Side-chain changes in a minibinder against a DUF433 protein

The binder covers a largely helical surface on a DUF433 domain-containing protein from a Candidatus Lokiarchaeota archaeon, where leucines and tyrosines lie among charged side chains. All structures and binding outcomes here come from computation, and none is measured.

Target sequence: MSDLIESNPEILGGKPVIKGTRIPVALIYELVGLNYAIDEIQKEYPHLDRQILLKVIELGNDALKNLSQVNLDNILSKEVQ

Starting binder, 93 residues: SLALKYLKEAEKIVKNIAKEEPSPESNKLERIAKRAKKRVEKAIKSGNEKEAIETVANLVEVLIFEVEDFFGEDVAKEVEELLKEVKELEKNQ

The two are predicted to dock like this:
Amino acid sequence: MSDLIESNPEILGGKPVIKGTRIPVALIYELVGLNYAIDEIQKEYPHLDRQILLKVIELGNDALKNLSQVNLDNILSKEVQ
Amino acid sequence: SLALKYLKEAEKIVKNIAKEEPSPESNKLERIAKRAKKRVEKAIKSGNEKEAIETVANLVEVLIFEVEDFFGEDVAKEVEELLKEVKELEKNQ
């Protein structure tokens, strides 16, 4: 894990990025949500290795389970609209 | 549908960027927006408004990241305001 993901306050405010890049881990998950295959992600981000993307996607399956159990959008109510 | 409304707002931002600063980076934004459009339209045709809204949220999250890196803070703030609206809609599912 430490050889896959890093944080640097100067990169995206310290958001987790793929080590050695400026690519946030969350971006990979957003692209998967847009129905991107790994080859298509590599076309847009050609410095990302296939094995790295596979590991990030595997990590995301666990994180998405945890994320869905954490109520991330609970701050706003209908009255705010 | 509201998903289509917000998709069109996101597409307008991308088209404005590509018009003013044509580049490999703006071309990438256009490709990503096109993928999101296809998925939103398919979701609406199948009656899945939740999937349509989630797809727009995914698109806007990608735009925030790309725009902050390459197109400046003012454009990034515009996309962030759009994200707030989309996230509020998503919560009301």

The binder meets this surface with its second and third helices. Each round changes the binder and compares it with the reference, the best design so far, which is initially the starting design.

Round 1. Lys28→Leu + Arg31→Thr + Glu61→Lys is predicted to bind far worse, and no reliable complex is modelled. In the reference, binder Lys28 hydrogen-bonds to the backbone of target Glu44, while binder Arg31 forms a salt bridge with its side chain. Losing both may outweigh any relief from removing binder Glu61, which lies near the like-charged target Glu30, but the effects cannot be separated.

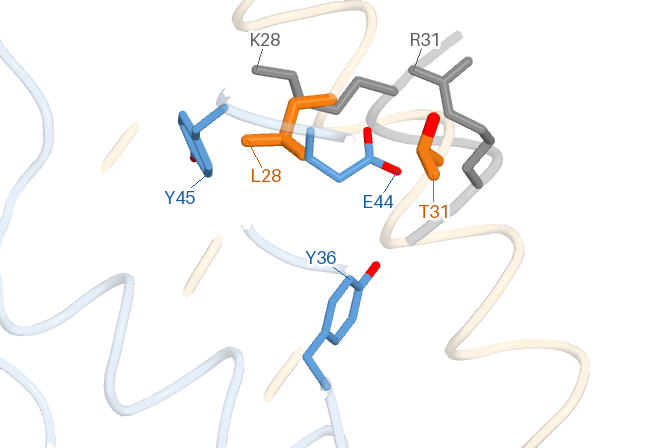
Lys28→Leu and Arg31→Thr near target Tyr36, Glu44 and Tyr45, with old side chains gray, new ones orange and target residues blue. Only one of the repeated predictions is pictured each time, with dashes for its possible hydrogen bonds; some don't hold up in repeat predictions, and the text doesn't count them.

Round 2. Lys28→Arg + Asn58→Val + Glu88→Pro is predicted to be neutral. Arginine keeps the backbone hydrogen bond to target Glu44 and also reaches target Tyr45. On helix 3, valine rests against target Glu30 and Leu34, where asparagine met Gly33 and Leu34. Binder Arg39 loses its packing with target Asn35, and position 88 stays out of contact. The reference is retained.

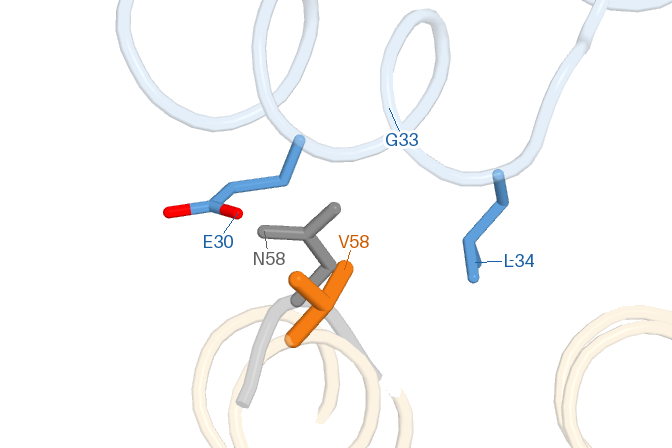
Asn58→Val beside target Glu30, Gly33 and Leu34.

Round 3. With Lys28→Phe, predicted affinity falls, and the binder's placement becomes uncertain. A phenyl ring cannot donate the hydrogen bond that lysine and arginine make to the backbone of target Glu44. This helix 2 position therefore seems to suit a long, positively charged donor.

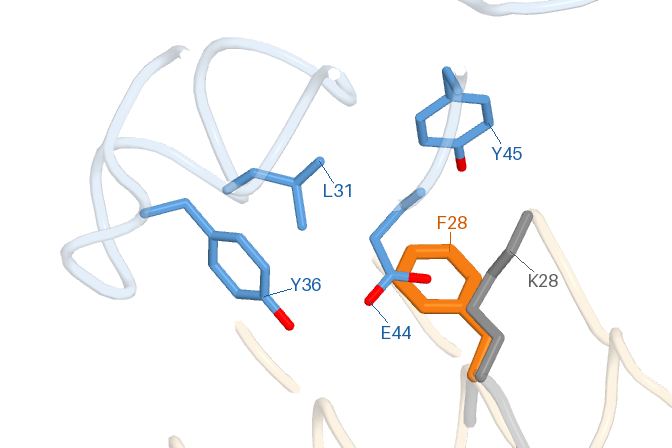
Lys28→Phe with target Leu31, Tyr36, Glu44 and Tyr45.

Round 4. The Arg31→Pro + Arg35→Lys + Leu59→Ala variant is expected to be a weaker binder and yields no dependable model of the complex. Proline removes the salt bridge to target Glu44 and may distort helix 2. Lysine keeps the charge of binder Arg35 but may not reproduce its contacts with target Asn35, Tyr36 and Glu40. Binder Leu59 only grazes target Leu34, though it could support the fold.

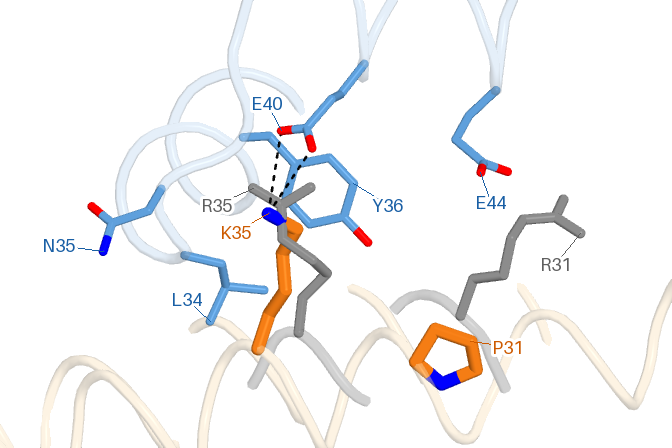
Arg35→Lys and Arg31→Pro facing target Leu34, Asn35, Tyr36, Glu40 and Glu44.

Round 5. Lys91→Tyr leaves predicted affinity about the same. Neither side chain at this helix 4 position makes lasting contact with the target, so the ring appears to add nothing to the interface.

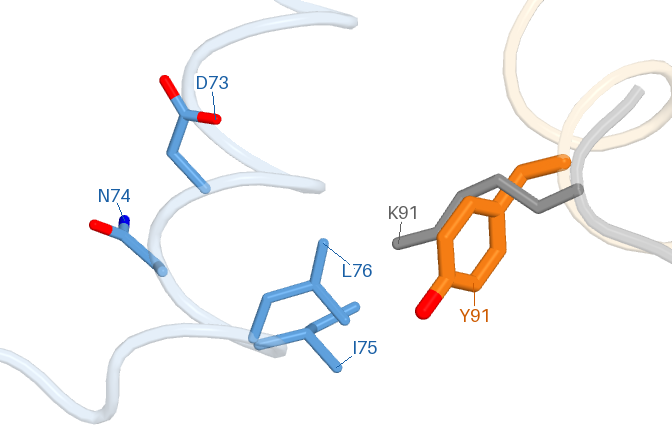
Lys91→Tyr with target Asp73, Asn74, Ile75 and Leu76.

Round 6. Arg31→Tyr + Ala36→Ile + Val62→Met is expected to reduce affinity sharply, and the complex cannot be modelled with confidence. The salt bridge to target Glu44 is again removed. Larger side chains also replace binder Ala36, at the edge of target Leu34, and binder Val62, which sits against target Leu27 and Leu31. Crowding is possible, but no single cause is established.

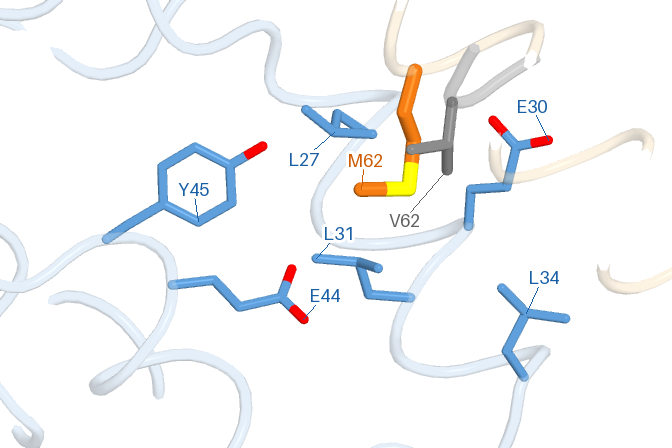
Val62→Met among target Leu27, Glu30, Leu31, Leu34, Glu44 and Tyr45.

Round 7. Arg39→Val is predicted to be beneficial and becomes the reference. The arginine, on helix 2, hydrogen-bonds to the backbone of target Gly33 and lies against Leu34 and Asn35, whereas valine merely brushes the latter two. Binder Asn58 meanwhile gains contact with target Glu30. The contacts do not readily explain the gain, although a compact side chain may let the helices settle more comfortably.

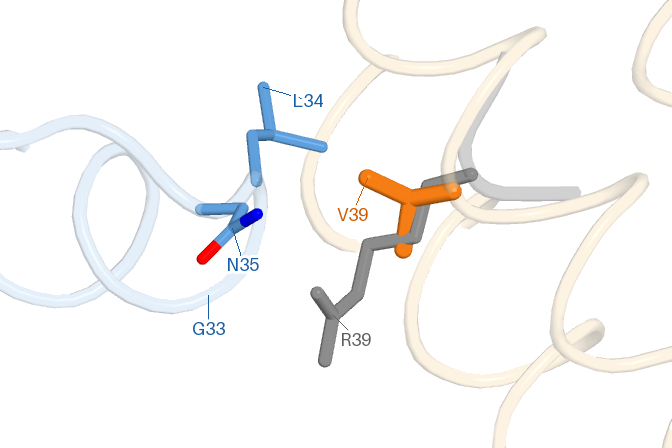
Arg39→Val next to target Gly33, Leu34 and Asn35.

Round 8. Predicted affinity falls steeply with Arg31→Tyr + Ala36→Lys + Glu61→Asp, and no trustworthy binding arrangement emerges. Tyrosine cannot replace the charge pairing with target Glu44, lysine puts a long charged chain near the nonpolar target Leu34, and aspartate retains the negative charge that faces target Glu30. Any of these could contribute.

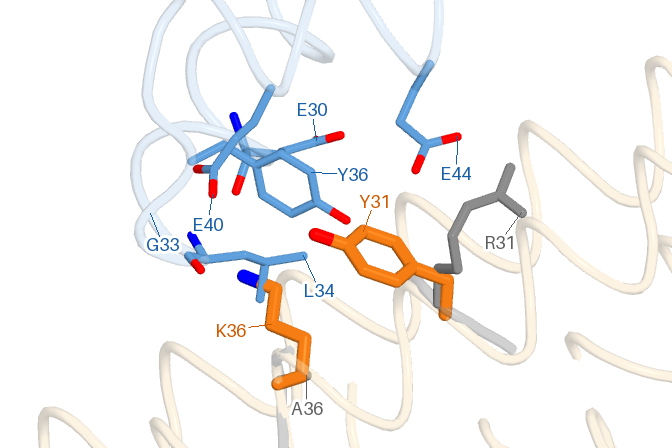
Arg31→Tyr and Ala36→Lys, overlaid on the earlier design's pose, with target Glu30, Gly33, Leu34, Tyr36, Glu40 and Glu44.

Round 9. The Asn58→Phe + Val62→Ile + Ile64→Val variant is expected to be a stronger binder, and all three changes are carried forward. Phenylalanine spans target Glu30, Gly33 and Leu34, where asparagine met only Glu30 and Leu34; glycine's lack of a side chain plausibly leaves room for the ring. Isoleucine at 62 keeps the contacts with target Leu27 and Leu31 and extends to Glu30 and Leu34. Binder Ala36 now also rests on target Leu34, and binder Val39 on Leu34 and Asn35, while position 64 remains outside the interface. Fuller nonpolar packing is the likely explanation, though no change is tested alone.

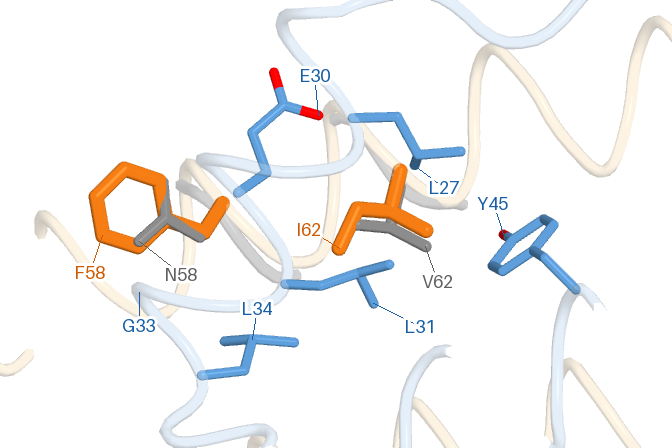
Val62→Ile and Asn58→Phe against target Leu27, Glu30, Leu31, Gly33, Leu34 and Tyr45.

Round 10. Arg35→Leu + Leu59→Tyr + Glu61→Pro is predicted to be strongly deleterious, leaving the binding mode unresolved. Leucine can supply neither the arginine's hydrogen bond to the backbone of target Asn35 nor its salt bridge with target Glu40. Tyrosine adds bulk near target Leu34, and proline may disrupt helix 3 just where it crosses the target.

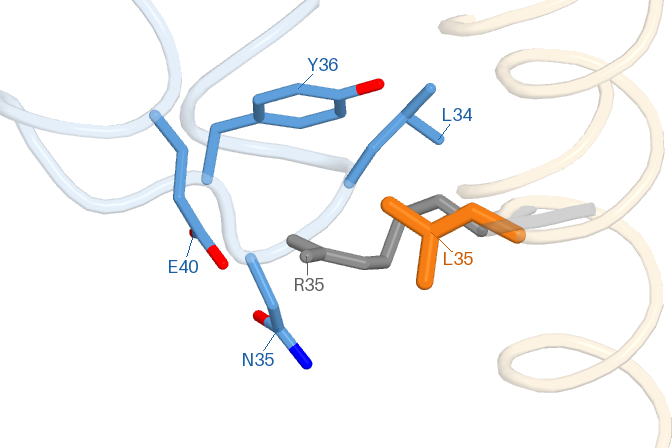
Arg35→Leu, overlaid on the earlier design's pose, with target Leu34, Asn35, Tyr36 and Glu40.

Round 11. Arg35→Gln is predicted to bind about as well as the reference and is not adopted. Glutamine still lies against target Leu34 and Tyr36, and its hydrogen bond goes to the backbone of Leu34 instead of Asn35. The salt bridge with target Glu40 disappears, which suggests that it is dispensable when packing and a backbone hydrogen bond remain.

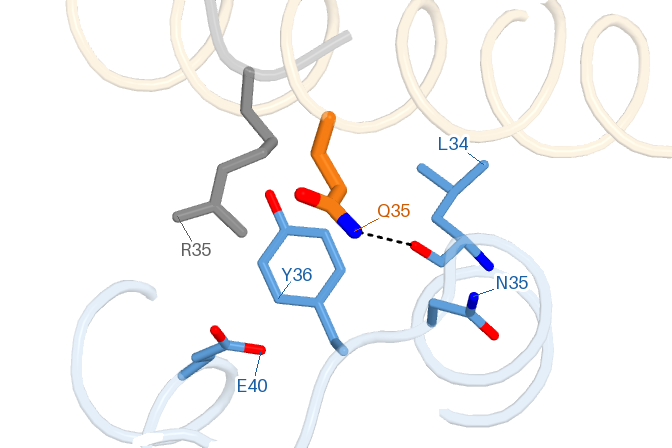
Arg35→Gln alongside target Leu34, Asn35, Tyr36 and Glu40.

Round 12. Asp69→Glu is expected to enhance affinity and joins the reference. Both acids on helix 3 form a salt bridge with Arg22 in a target loop, but glutamate also packs against that arginine. Its extra methylene probably allows a closer fit while preserving the charge pair.

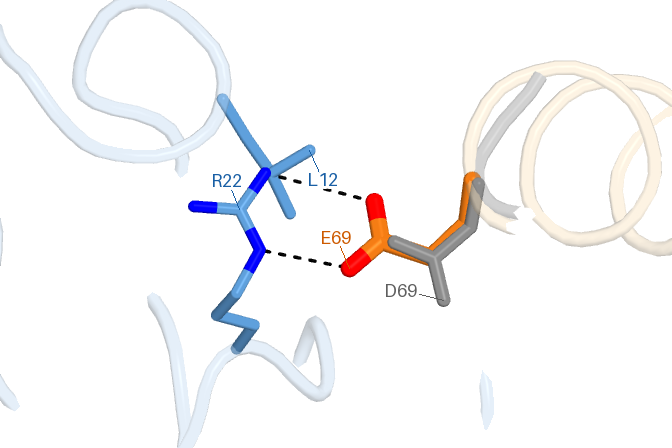
Asp69→Glu near target Leu12 and Arg22.

Round 13. Lys28→Arg, now on its own, is predicted to be neutral. Arginine preserves the contacts with target Glu44 and adds packing with target Tyr45, while binder Glu66 loses its own packing with that tyrosine. The exchange may simply balance out, and lysine stays.

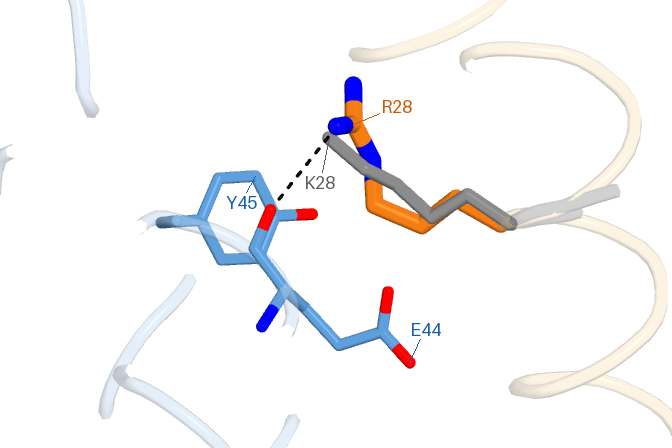
Lys28→Arg beside target Glu44 and Tyr45.

Round 14. Glu69→Gln is predicted to bind worse. Glutamine has nearly the size of glutamate but no charge; it forms no salt bridge and makes only marginal contact with target Arg22. Together with round 12, this implies that the position benefits from both negative charge and reach.

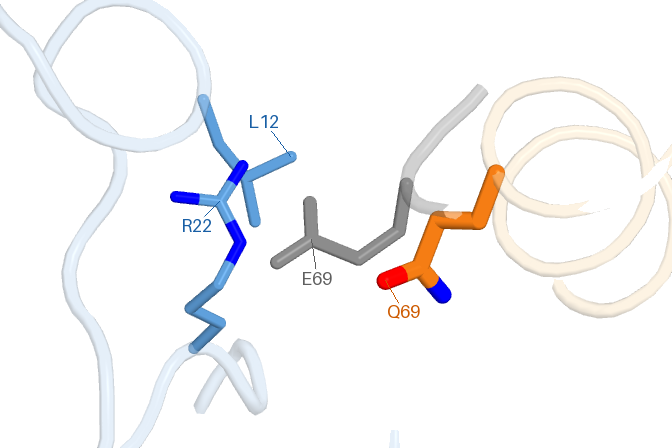
Glu69→Gln near target Leu12 and Arg22.

Round 15. The Arg35→Val + Phe58→Asn + Glu66→Ala variant is expected to be a much weaker binder, with no convincing docked structure. The changes remove the polar contacts with target Asn35 and Glu40, the ring over target Gly33, and the hydrogen bond to target Tyr45. Earlier designs dock with asparagine at 58, so that reversion alone is unlikely to explain the whole loss.

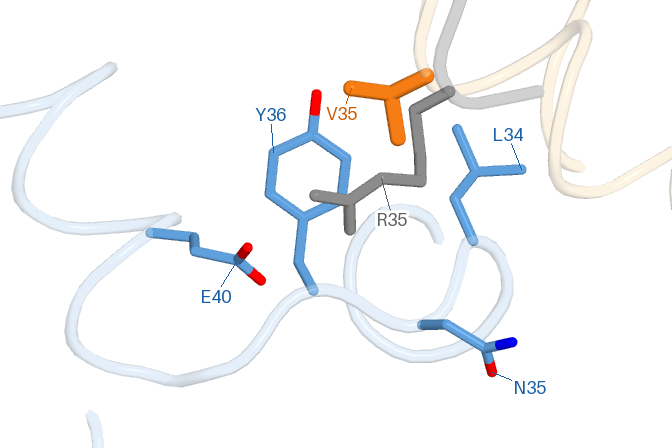
Arg35→Val, overlaid on the earlier design's pose, with target Leu34, Asn35, Tyr36 and Glu40.

Round 16. With Thr55→Ala, predicted affinity holds steady. Either residue on helix 3 only skims target Leu34. Packing is lost between binder Val39 and target Asn35, and between binder Ile62 and target Leu34, apparently at little cost. Threonine is kept.

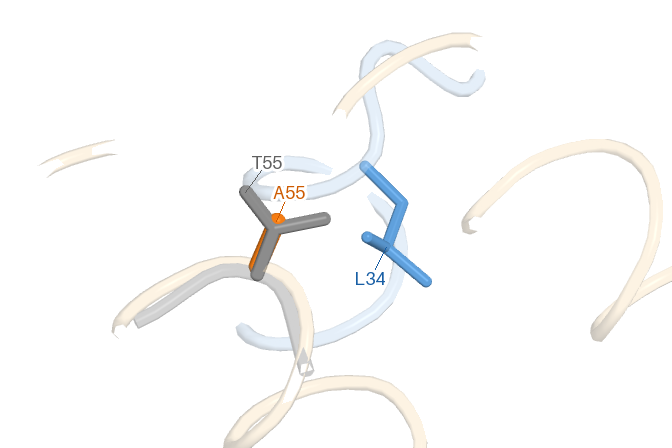
Thr55→Ala near target Leu34.

Round 17. Glu49→Lys is predicted to be neutral. The charge reversal lies on helix 3 away from the target, and neither residue has a stable partner across the interface.

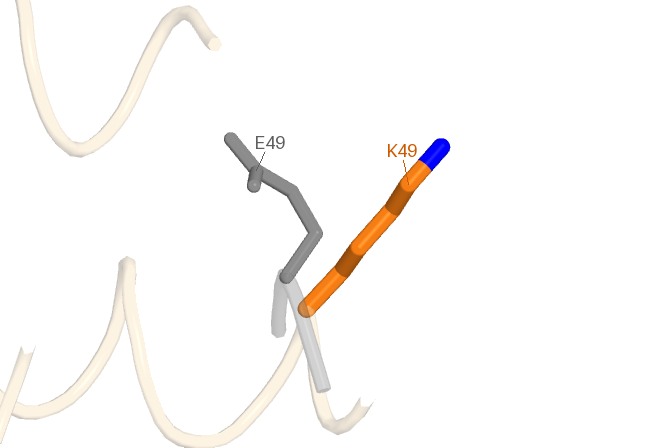
Glu49→Lys, with no target residue close enough to be drawn.

Round 18. Lys28→Arg + Lys38→Glu + Lys42→Glu is expected to leave affinity essentially unchanged. Arginine again engages target Glu44 and Tyr45, and binder Val39 loses its packing with target Asn35. Positions 38 and 42 on helix 2 have no persistent target contact with either charge. The reference stands.

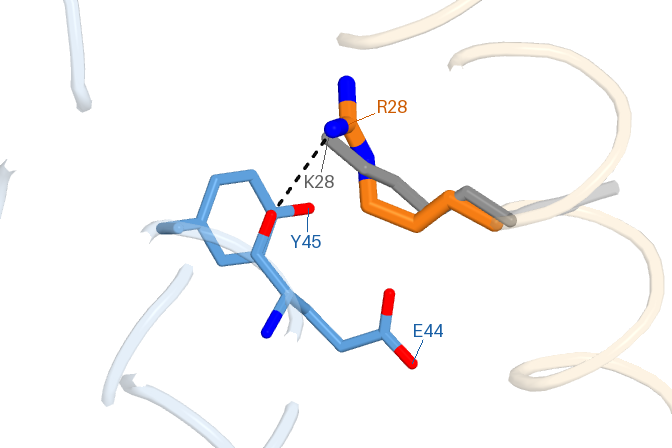
Lys28→Arg with target Glu44 and Tyr45.

The best design overall is that of round 12, which carries Arg39→Val + Asn58→Phe + Val62→Ile + Ile64→Val + Asp69→Glu. It is predicted to bind far better than the starting design, and its interface is modelled with confidence.

Final binder: SLALKYLKEAEKIVKNIAKEEPSPESNKLERIAKRAKKVVEKAIKSGNEKEAIETVAFLVEILVFEVEEFFGEDVAKEVEELLKEVKELEKNQ

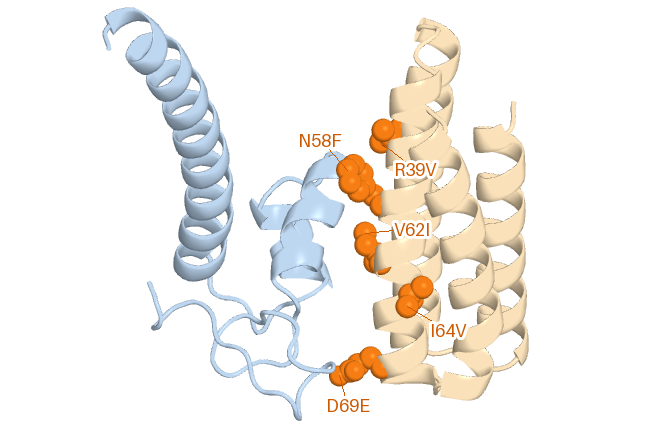
The whole final complex, with the target pale blue, the binder pale orange and the side chains that differ from the start shown as orange spheres.

For this target, the predictions favor a nonpolar center with polar anchors around it. Binder Phe58 and Ile62, introduced together, cover the target helix from Leu27 to Leu34, with compact Ala36 and Val39 at the edge. Binder Phe65, never varied, rests on target Leu12, Ile23, Pro24 and Leu27. At the periphery, the predictions favor glutamate at binder position 69 for target Arg22, lysine or arginine at 28 for the backbone of target Glu44, and arginine or glutamine at 35 for the backbone around target Leu34 and Asn35.

Binder Arg31, paired with target Glu44, and binder Glu66, bonded to target Tyr45, seem worth keeping, although they are replaced only in combination with other changes. The same caveat applies to binder Glu61, for which no improvement is found despite its like-charged neighbor, target Glu30. The predictions argue against phenylalanine at 28, against removing the charge at 69 and, less directly, against purely nonpolar residues at 35 or proline within the contacting helices. Changes confined to positions away from the interface offer no predicted gain.